# Engineering a nanobody against a PadR-family protein

The target is the transcription regulator PadR N-terminal domain-containing protein from Candidatus Bathyarchaeota archaeon.

Target sequence: MPRKQGSIGKTKLMMLAIIYYLEKRRGEKPYGYAIWQILKKVFKSYLKPMDVRNIYRHLRDLTNMEYIKKVEVETVKGAPDRQLYALTDKGKKFTEDECKNHLELLEKSGNS

Starting nanobody, numbered sequentially along the chain: EVQLVESGGGLVQAGGSLRLSCVASGIDISKYMMAWYRQPPGNERDWVATIFGDDTDYADSVKGRFTVSRDNAKNTLYLQMNSLEPEDTATYYCWDGDHDIWGQGTLVTVSS

The predicted pose of the binder on its target:
């Protein structure tokens, strides 16, 4: 049963914004490591020491909250499997409403 | 059963070097996000380095001094630690992000 709370932690908001940005700007469904790289690049000053474990816990929580969903797993020979994620309609609306500042930072980082 | 076993810790003088090993069984570590964490005495576990395929990344405090690598034939993750400082004193753990499994840790003590 997903647990709804009145507050979403800062890292989860950043992660939703990243997933939204990648879908909208690059047509990509990101995987955990890709999200982590952008967290480090764009949001470094807002995070405590980076914790890869926390990223996968957050992905699990966001999935249980129904803001994101697991989609296909990409298998590439000689490389790690990539569990891809996508925003749900609920997640898209929430991100548009709550992550404006985060999205602005991602747009100004320019590119990717 | 998945197991991670760290080794290579010990006492070293400041400025010295150590190479830590993490031998995995029950999984193929080349397929997953792997990381090193450390827990200084009396403190929380902190992220040190991550490896995913050919990509590596490091905490700012160790960048340029530590190198993460793997030997796929031996199913072993390595952490080469150079220019060690007393602040690097900690128990070092390897971690498999996809299965959320930790080793038992190996203690590194850096004396001034």
């Amino acid at each position: 049963m997903p647990r709804k709370q009145g507050s979403i932690g800062k890292t989860k908001l950043m992660m939703l914004a990243i997933i939204y940005y990648l879908e909208k700007r690059r047509g990509e469904k990101p995987y955990g490591y890709a999200i982590w790289q952008i967290l480090k690049k764009v949001f470094k000053s807002y995070l405590k020491p980076m914790d890869v474990r926390n990223i996968y816990r957050h992905l699990r929580d966001l999935t249980n909250m129904e803001y994101i969903k697991k989609v296909e797993v990409e298998t590439v020979k000689g490389a790690p499997d990539r569990q891809l994620y996508a925003l749900t309609d609920k997640g898209k609306k929430f991100t548009e409403d709550e992550c404006k500042n985060h999205l602005e930072l991602l747009e100004k980082s320019g590119n990717s | 059963e998945v197991q991670l076993v760290e080794s290579g810790g010990g006492l070293v003088q400041a400025g010295g070097s150590l190479r830590l090993s993490c031998v995995a069984s029950g999984i193929d570590i080349s397929k997953y996000m792997m990381a090193w964490y450390r827990q200084p005495p009396g403190n929380e576990r902190d992220w040190v380095a991550t490896i995913f395929g050919d990509d590596t990344d490091y905490a700012d405090s160790v960048k340029g001094r530590f190198t993460v690598s793997r030997d796929n034939a031996k199913n072993t993750l390595y952490l080469q630690m150079n220019s060690l400082e007393p602040e690097d004193t900690a128990t070092y753990y390897c971690w498999d992000g996809d299965h959320d499994i930790w080793g038992q840790g190996t203690l590194v003590t850096v004396s001034s």

Every structure and binding outcome described here is computed rather than measured.

## 1. Y32->M + G97->A

The Y32->M + G97->A variant shows a predicted gain in binding over the starting design and becomes the template. In CDR3, A97 packs against target Y56, which glycine only grazed, while CDR1 position 32 still just brushes target P80. Elsewhere, binder Y37 meets target M50 and binder E44 forms a salt bridge with target K48, while binder D57 loses its bridge to target K40. The added methyl group plausibly fills a gap, but neither substitution is tested alone.

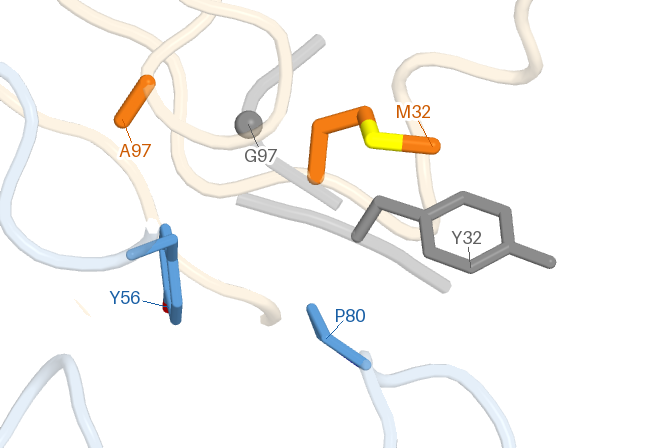
G97->A and Y32->M near target Y56 and P80, with old side chains gray, new ones orange and target residues blue. Throughout, dashed lines are the polar contacts of just the one model drawn; the discussion ignores those that don't recur across predictions.

## 2. D57->N + D100->E

For D57->N + D100->E, predicted binding is sharply down, and the template stays. In the template, CDR2 residue D57 lightly touches target Y33 and W36, and CDR3 residue D100 forms a salt bridge with target R53. Glutamate keeps the charge but may reach too far; with no reliable pose, either substitution could be responsible.

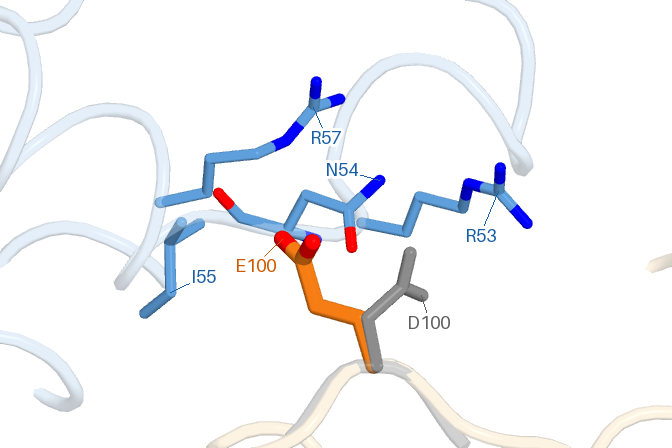
D100->E near target R53 and R57.

## 3. M33->P

With M33->P, modelled binding appears greatly diminished, and the substitution is dropped. M33 in CDR1 rests against target Y33 and W36, whereas the variant cannot be placed with confidence. Proline probably lacks the reach to cover these rings and may distort the backbone.

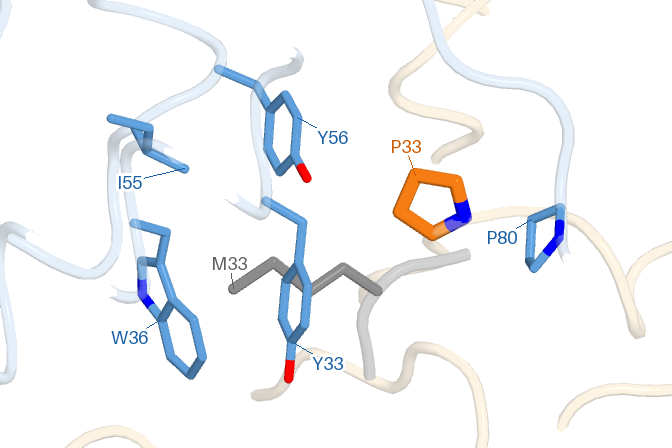
M33->P near target Y33, W36 and Y56.

## 4. G53->D

The G53->D variant shows a large predicted loss relative to the template and is discarded. G53 in CDR2 skims target loop residues A79 and P80. No dependable complex emerges with aspartate, perhaps because a charged side chain fits poorly beside this nonpolar stretch.

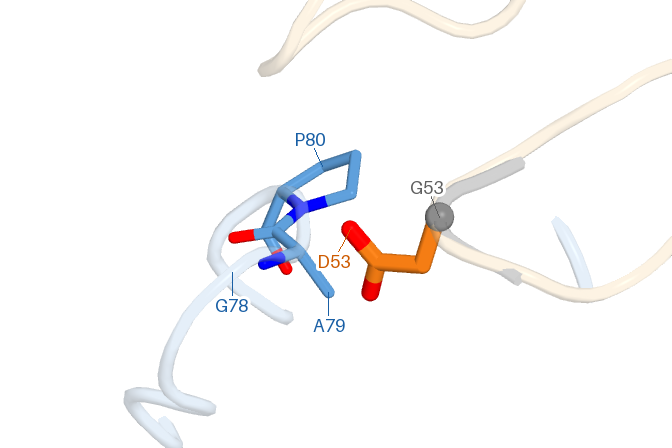
G53->D near target G78, A79 and P80.

## 5. T50->I

For T50->I, predicted binding is essentially flat, so the template keeps threonine. T50 in CDR2 packs against target W36, and isoleucine reaches target Y33 as well. A nonpolar side chain suits these aromatic neighbors, yet the added contact brings no clear benefit.

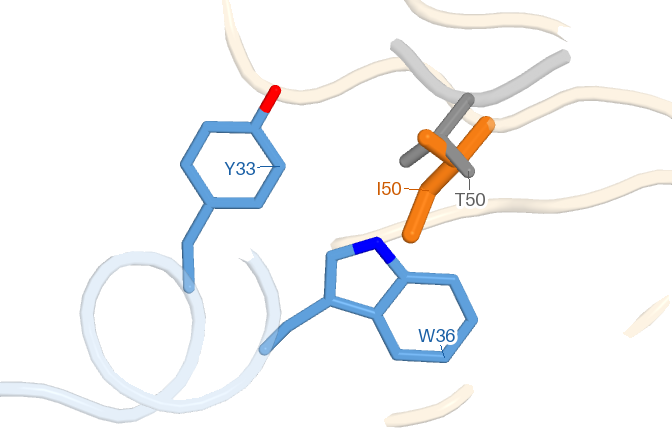
T50->I near target Y33 and W36.

## 6. F52->L + G53->I + A97->I

In the presence of F52->L + G53->I + A97->I, computed binding appears much weaker, and none is kept. In the template, CDR2 residue F52 nestles among target Y31, Y33 and P80, binder G53 skirts the target's P80 loop, and binder A97 meets target Y56. The variant has no trustworthy pose. Losing a ring and crowding two small positions could both contribute.

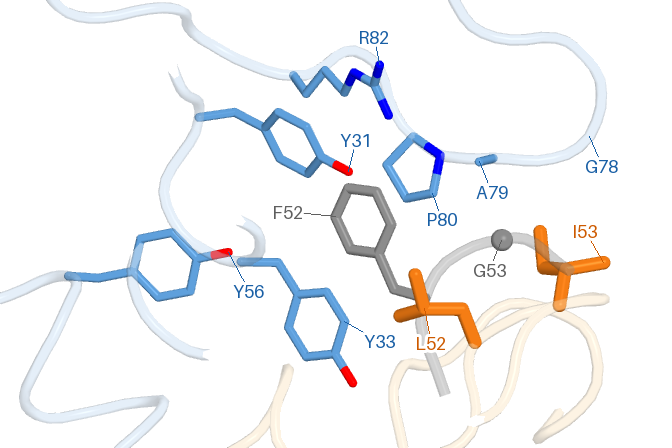
F52->L and G53->I near target Y31, Y33, A79 and P80.

## 7. K31->G

The predicted result for K31->G is a large loss, leaving the template unchanged. K31 in CDR1 only grazes target A79 and P80, so its contacts do not explain why the glycine variant finds no convincing placement. Added loop flexibility is one possibility.

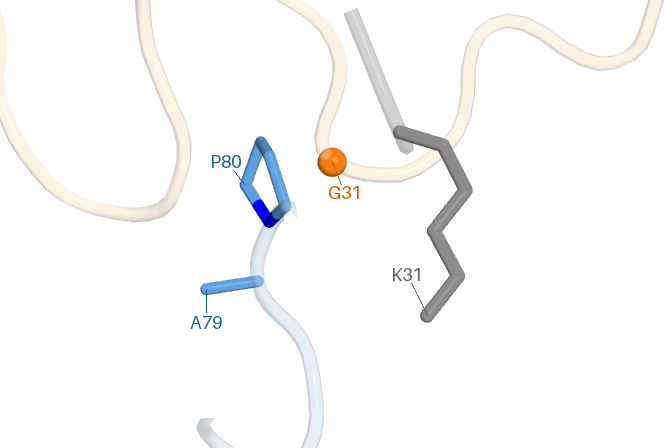
K31->G near target A79 and P80.

## 8. F52->R + D55->E

For F52->R + D55->E, expected binding is far down, and the pair is set aside. Binder F52 and its CDR2 neighbor D55 both lean on target Y33 in the template; the variant's position is uncertain. Arginine brings charge into an aromatic cluster, a likely cost, although the longer acid may also matter.

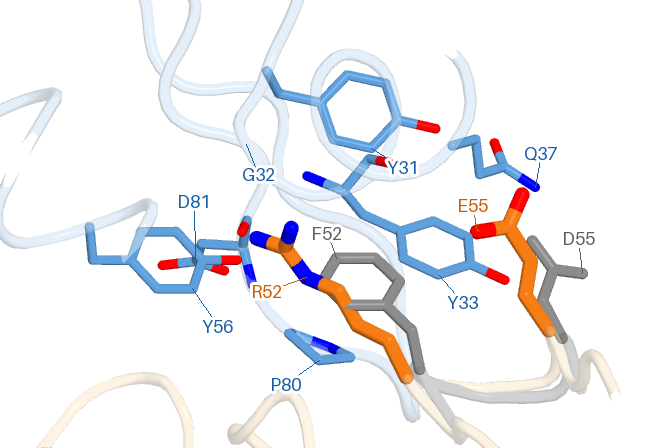
F52->R and D55->E near target Y31, Y33 and P80.

## 9. D57->Y

With D57->Y, predicted binding appears severely reduced, so aspartate stays. Binder D57 makes only glancing contact with target Y33 and W36, and the variant yields no reliable complex. Tyrosine may be too bulky here, but those light contacts do not settle the cause.

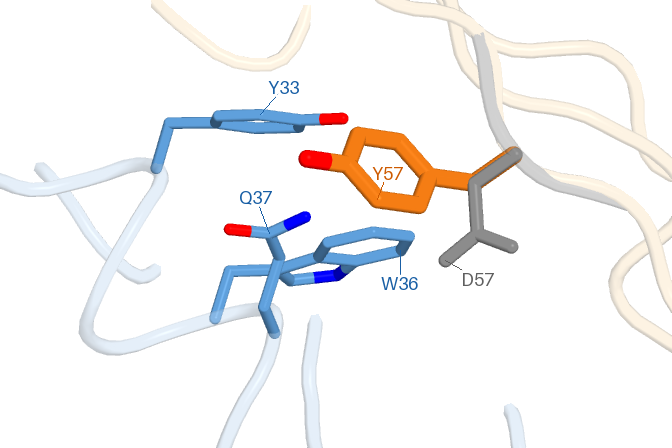
D57->Y near target Y33, W36 and Q37.

## 10. S30->T + D100->R

The S30->T + D100->R variant gives a large computed loss and is not carried forward. S30 in CDR1 just reaches target A79 and P80, while binder D100 pairs with target R53. The variant has no well-defined pose. Repulsion between the two arginines is a reasonable inference, though the charge reversal is not tested separately.

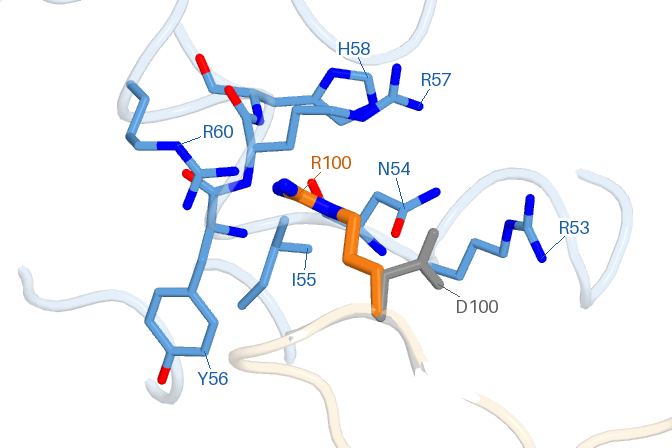
D100->R near target R53, R57 and R60.

## 11. F52->L

For F52->L alone, modelled binding is steeply down, and the template retains phenylalanine. The ring's packing against target Y31, Y33 and P80 gives way to an uncertain placement. Since leucine is also hydrophobic, the site seems to need the size or flat face of the ring.

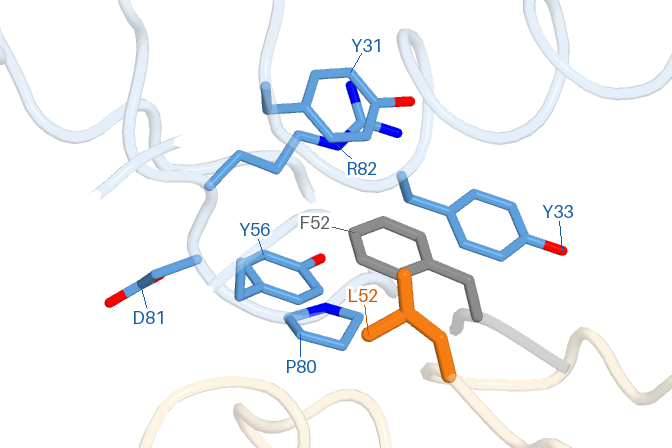
F52->L near target Y31, Y33 and P80.

## 12. D98->A

In the presence of D98->A, predicted binding appears diminished, and the template stands. D98 in CDR3 lies against target Y56, whereas alanine only brushes target Y56 and R60. Binder D57 regains its salt bridge with target K40, apparently without making up for the lost packing.

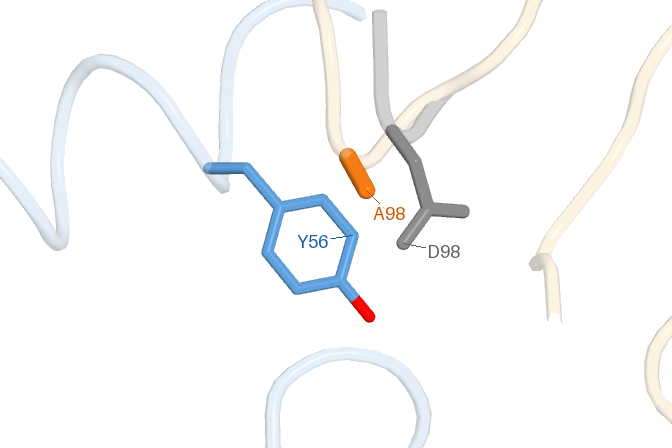
D98->A near target Y56.

## 13. F52->E + D55->N + D100->L

The F52->E + D55->N + D100->L variant shows a heavy predicted loss and is dropped. It removes the binder's ring from among target Y31, Y33 and P80, neutralizes the acid beside target Y33, and deprives target R53 of its salt-bridge partner. No credible pose results, and the three effects cannot be separated.

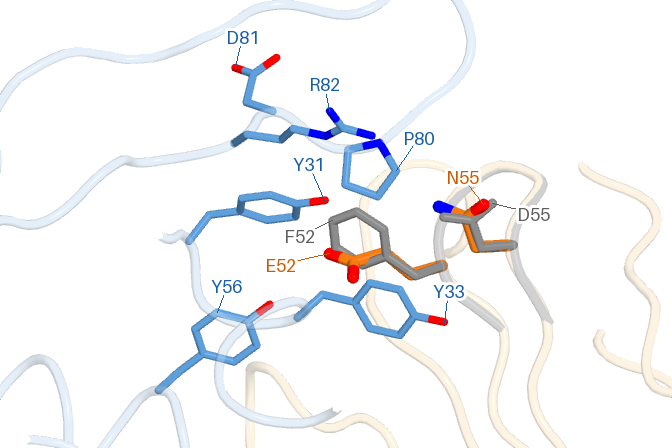
F52->E and D55->N near target Y31, Y33 and P80.

## 14. F52->S

For F52->S, computed binding is sharply down, so the template is unchanged. The variant cannot be positioned reliably. Small, polar serine presumably cannot fill the space among target Y31, Y33 and P80, consistent with the need for a ring suggested by leucine.

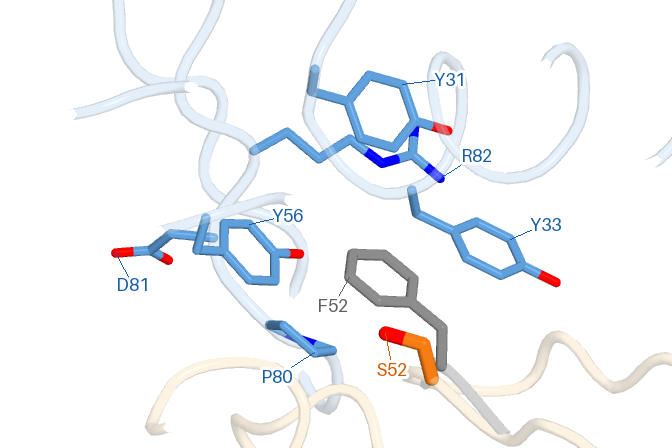
F52->S near target Y31, Y33 and P80.

## 15. K31->R + M33->L + M34->I

With K31->R + M33->L + M34->I, predicted binding appears greatly enhanced, and this CDR1 variant becomes the template. Where lysine only grazed target A79 and P80, R31 packs against target D81, forming both a salt bridge and a backbone-to-backbone hydrogen bond with it. Binder L33 keeps methionine's contact with target Y33 but exchanges target W36 for V52 and Y56. Binder position 34 has no steady contact before or after.

The pose also shifts. Binder Y37 leaves target M50 to pack against target D51, hydrogen bonding to that residue and to the backbone of target R53. Binder E44 and R45 lose their respective contacts with target K48 and M50. The new polar anchors plausibly help, but the credit belongs to the three substitutions together.

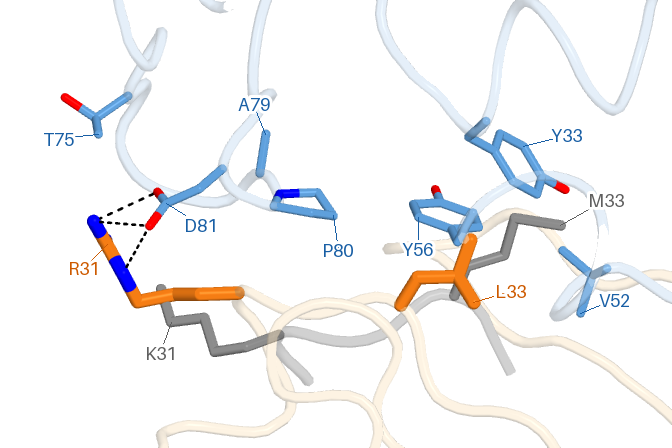
M33->L and K31->R near target Y33, V52, Y56 and D81.

## 16. T50->L

The T50->L variant gives a predicted gain and becomes the new template. In the shifted pose, threonine only skims target Y33 and V52; leucine packs against both and against target W36. Filling this hydrophobic patch seems to outweigh a lost hydrogen bond between binder D57 and target Y33. Isoleucine made little difference on the earlier template, so side-chain shape, the changed pose or both may matter.

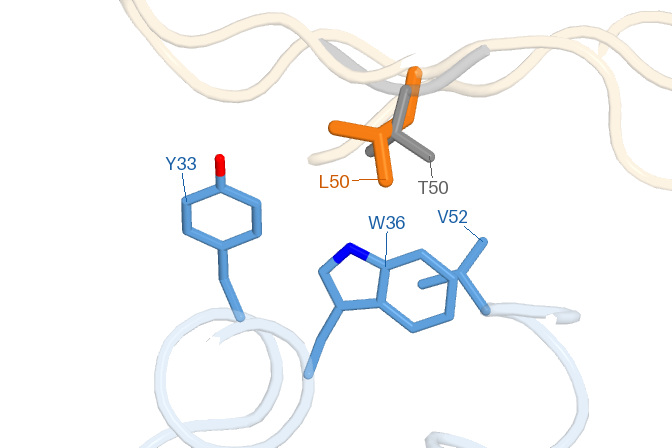
T50->L near target Y33, W36 and V52.

## 17. L33->I + D55->M + D57->A

For L33->I + D55->M + D57->A, expected binding is far down, and all three are discarded. In the template, binder L33 contacts target Y33, V52 and Y56, and binder D55 rests on target Y33. Binder D57 now hydrogen bonds to target W36 and forms a salt bridge with target K40. Alanine's side chain can do neither, but the variant lacks a dependable pose, and the other substitutions may share the blame.

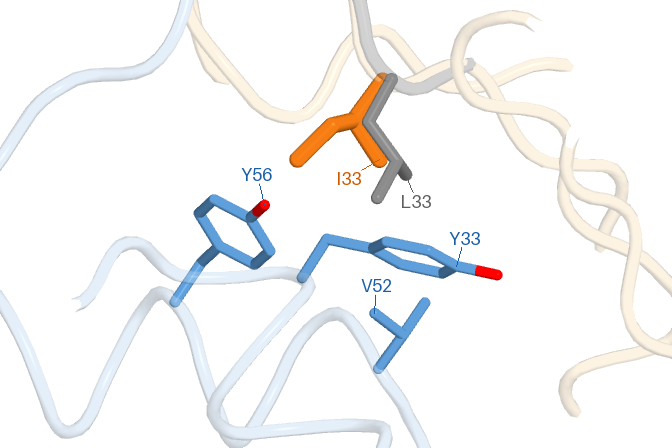
L33->I near target Y33, V52 and Y56.

## 18. R31->K + L50->T + F52->L

In the presence of R31->K + L50->T + F52->L, modelled binding appears much diminished, and the template stays. The variant replaces the arginine paired with target D81, the leucine on the hydrophobic patch and the ring beside target Y31, and no convincing complex remains. F52->L alone was very costly on an earlier template and may suffice here.

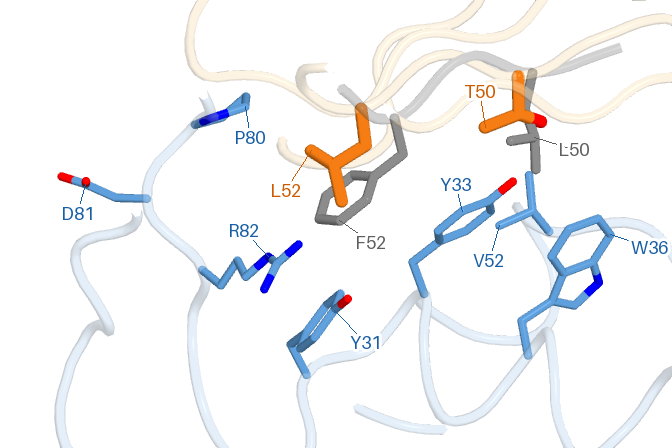
F52->L and L50->T near target Y31, Y33, W36, V52 and P80.

## 19. L50->P

The predicted result for L50->P is a large loss, so leucine is retained. Proline keeps contact with target W36 but gives up target Y33 and V52. Binder R31 also loses its packing and backbone hydrogen bond with target D81, and binder L33 parts from target V52. Framework residues R45, D46 and W47 gain contacts with target M50, P49 and K40, respectively, suggesting that proline tips the nanobody away from its CDR1 anchors.

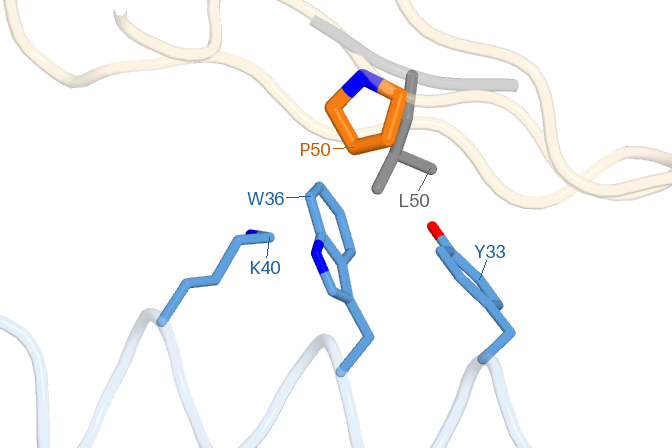
L50->P near target Y33, W36 and K40.

## The final design and the target's preferences

The best design is variant 16, predicted to bind far better than the start. It carries K31->R + Y32->M + M33->L + M34->I + T50->L + G97->A.

Final sequence: EVQLVESGGGLVQAGGSLRLSCVASGIDISRMLIAWYRQPPGNERDWVALIFGDDTDYADSVKGRFTVSRDNAKNTLYLQMNSLEPEDTATYYCWDADHDIWGQGTLVTVSS

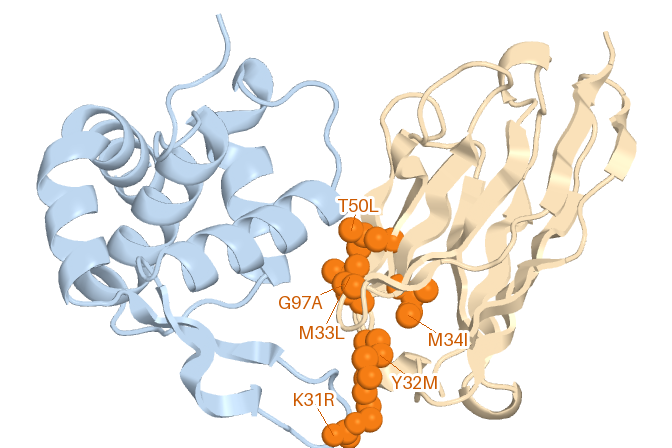
The final complex, with the target pale blue, the binder pale orange and side chains that differ from the start as orange spheres.

The predictions favor a hydrophobic center laid over the target's helical residues Y33, W36, V52 and Y56. The binder supplies it through leucines at 33 and 50, a small alanine at 97, and W47 and W95. Phenylalanine at binder position 52 extends this surface to target Y31 and P80.

Around that center, the models favor complementary polar groups: arginine at 31 for target D81, tyrosine at 37 for target D51, and aspartates at 57 for target K40, at 60 for target K44 and at 100 for target R53 and R60. Binder W95 and W102 also pack against target R53.

The predictions argue against replacing binder F52 or placing proline at 33 or 50. On the earlier template, they also disfavor glycine at 31, aspartate at 53, tyrosine at 57 and alanine at 98. Keeping binder D55 and D100 looks prudent, although that evidence comes only from combined substitutions.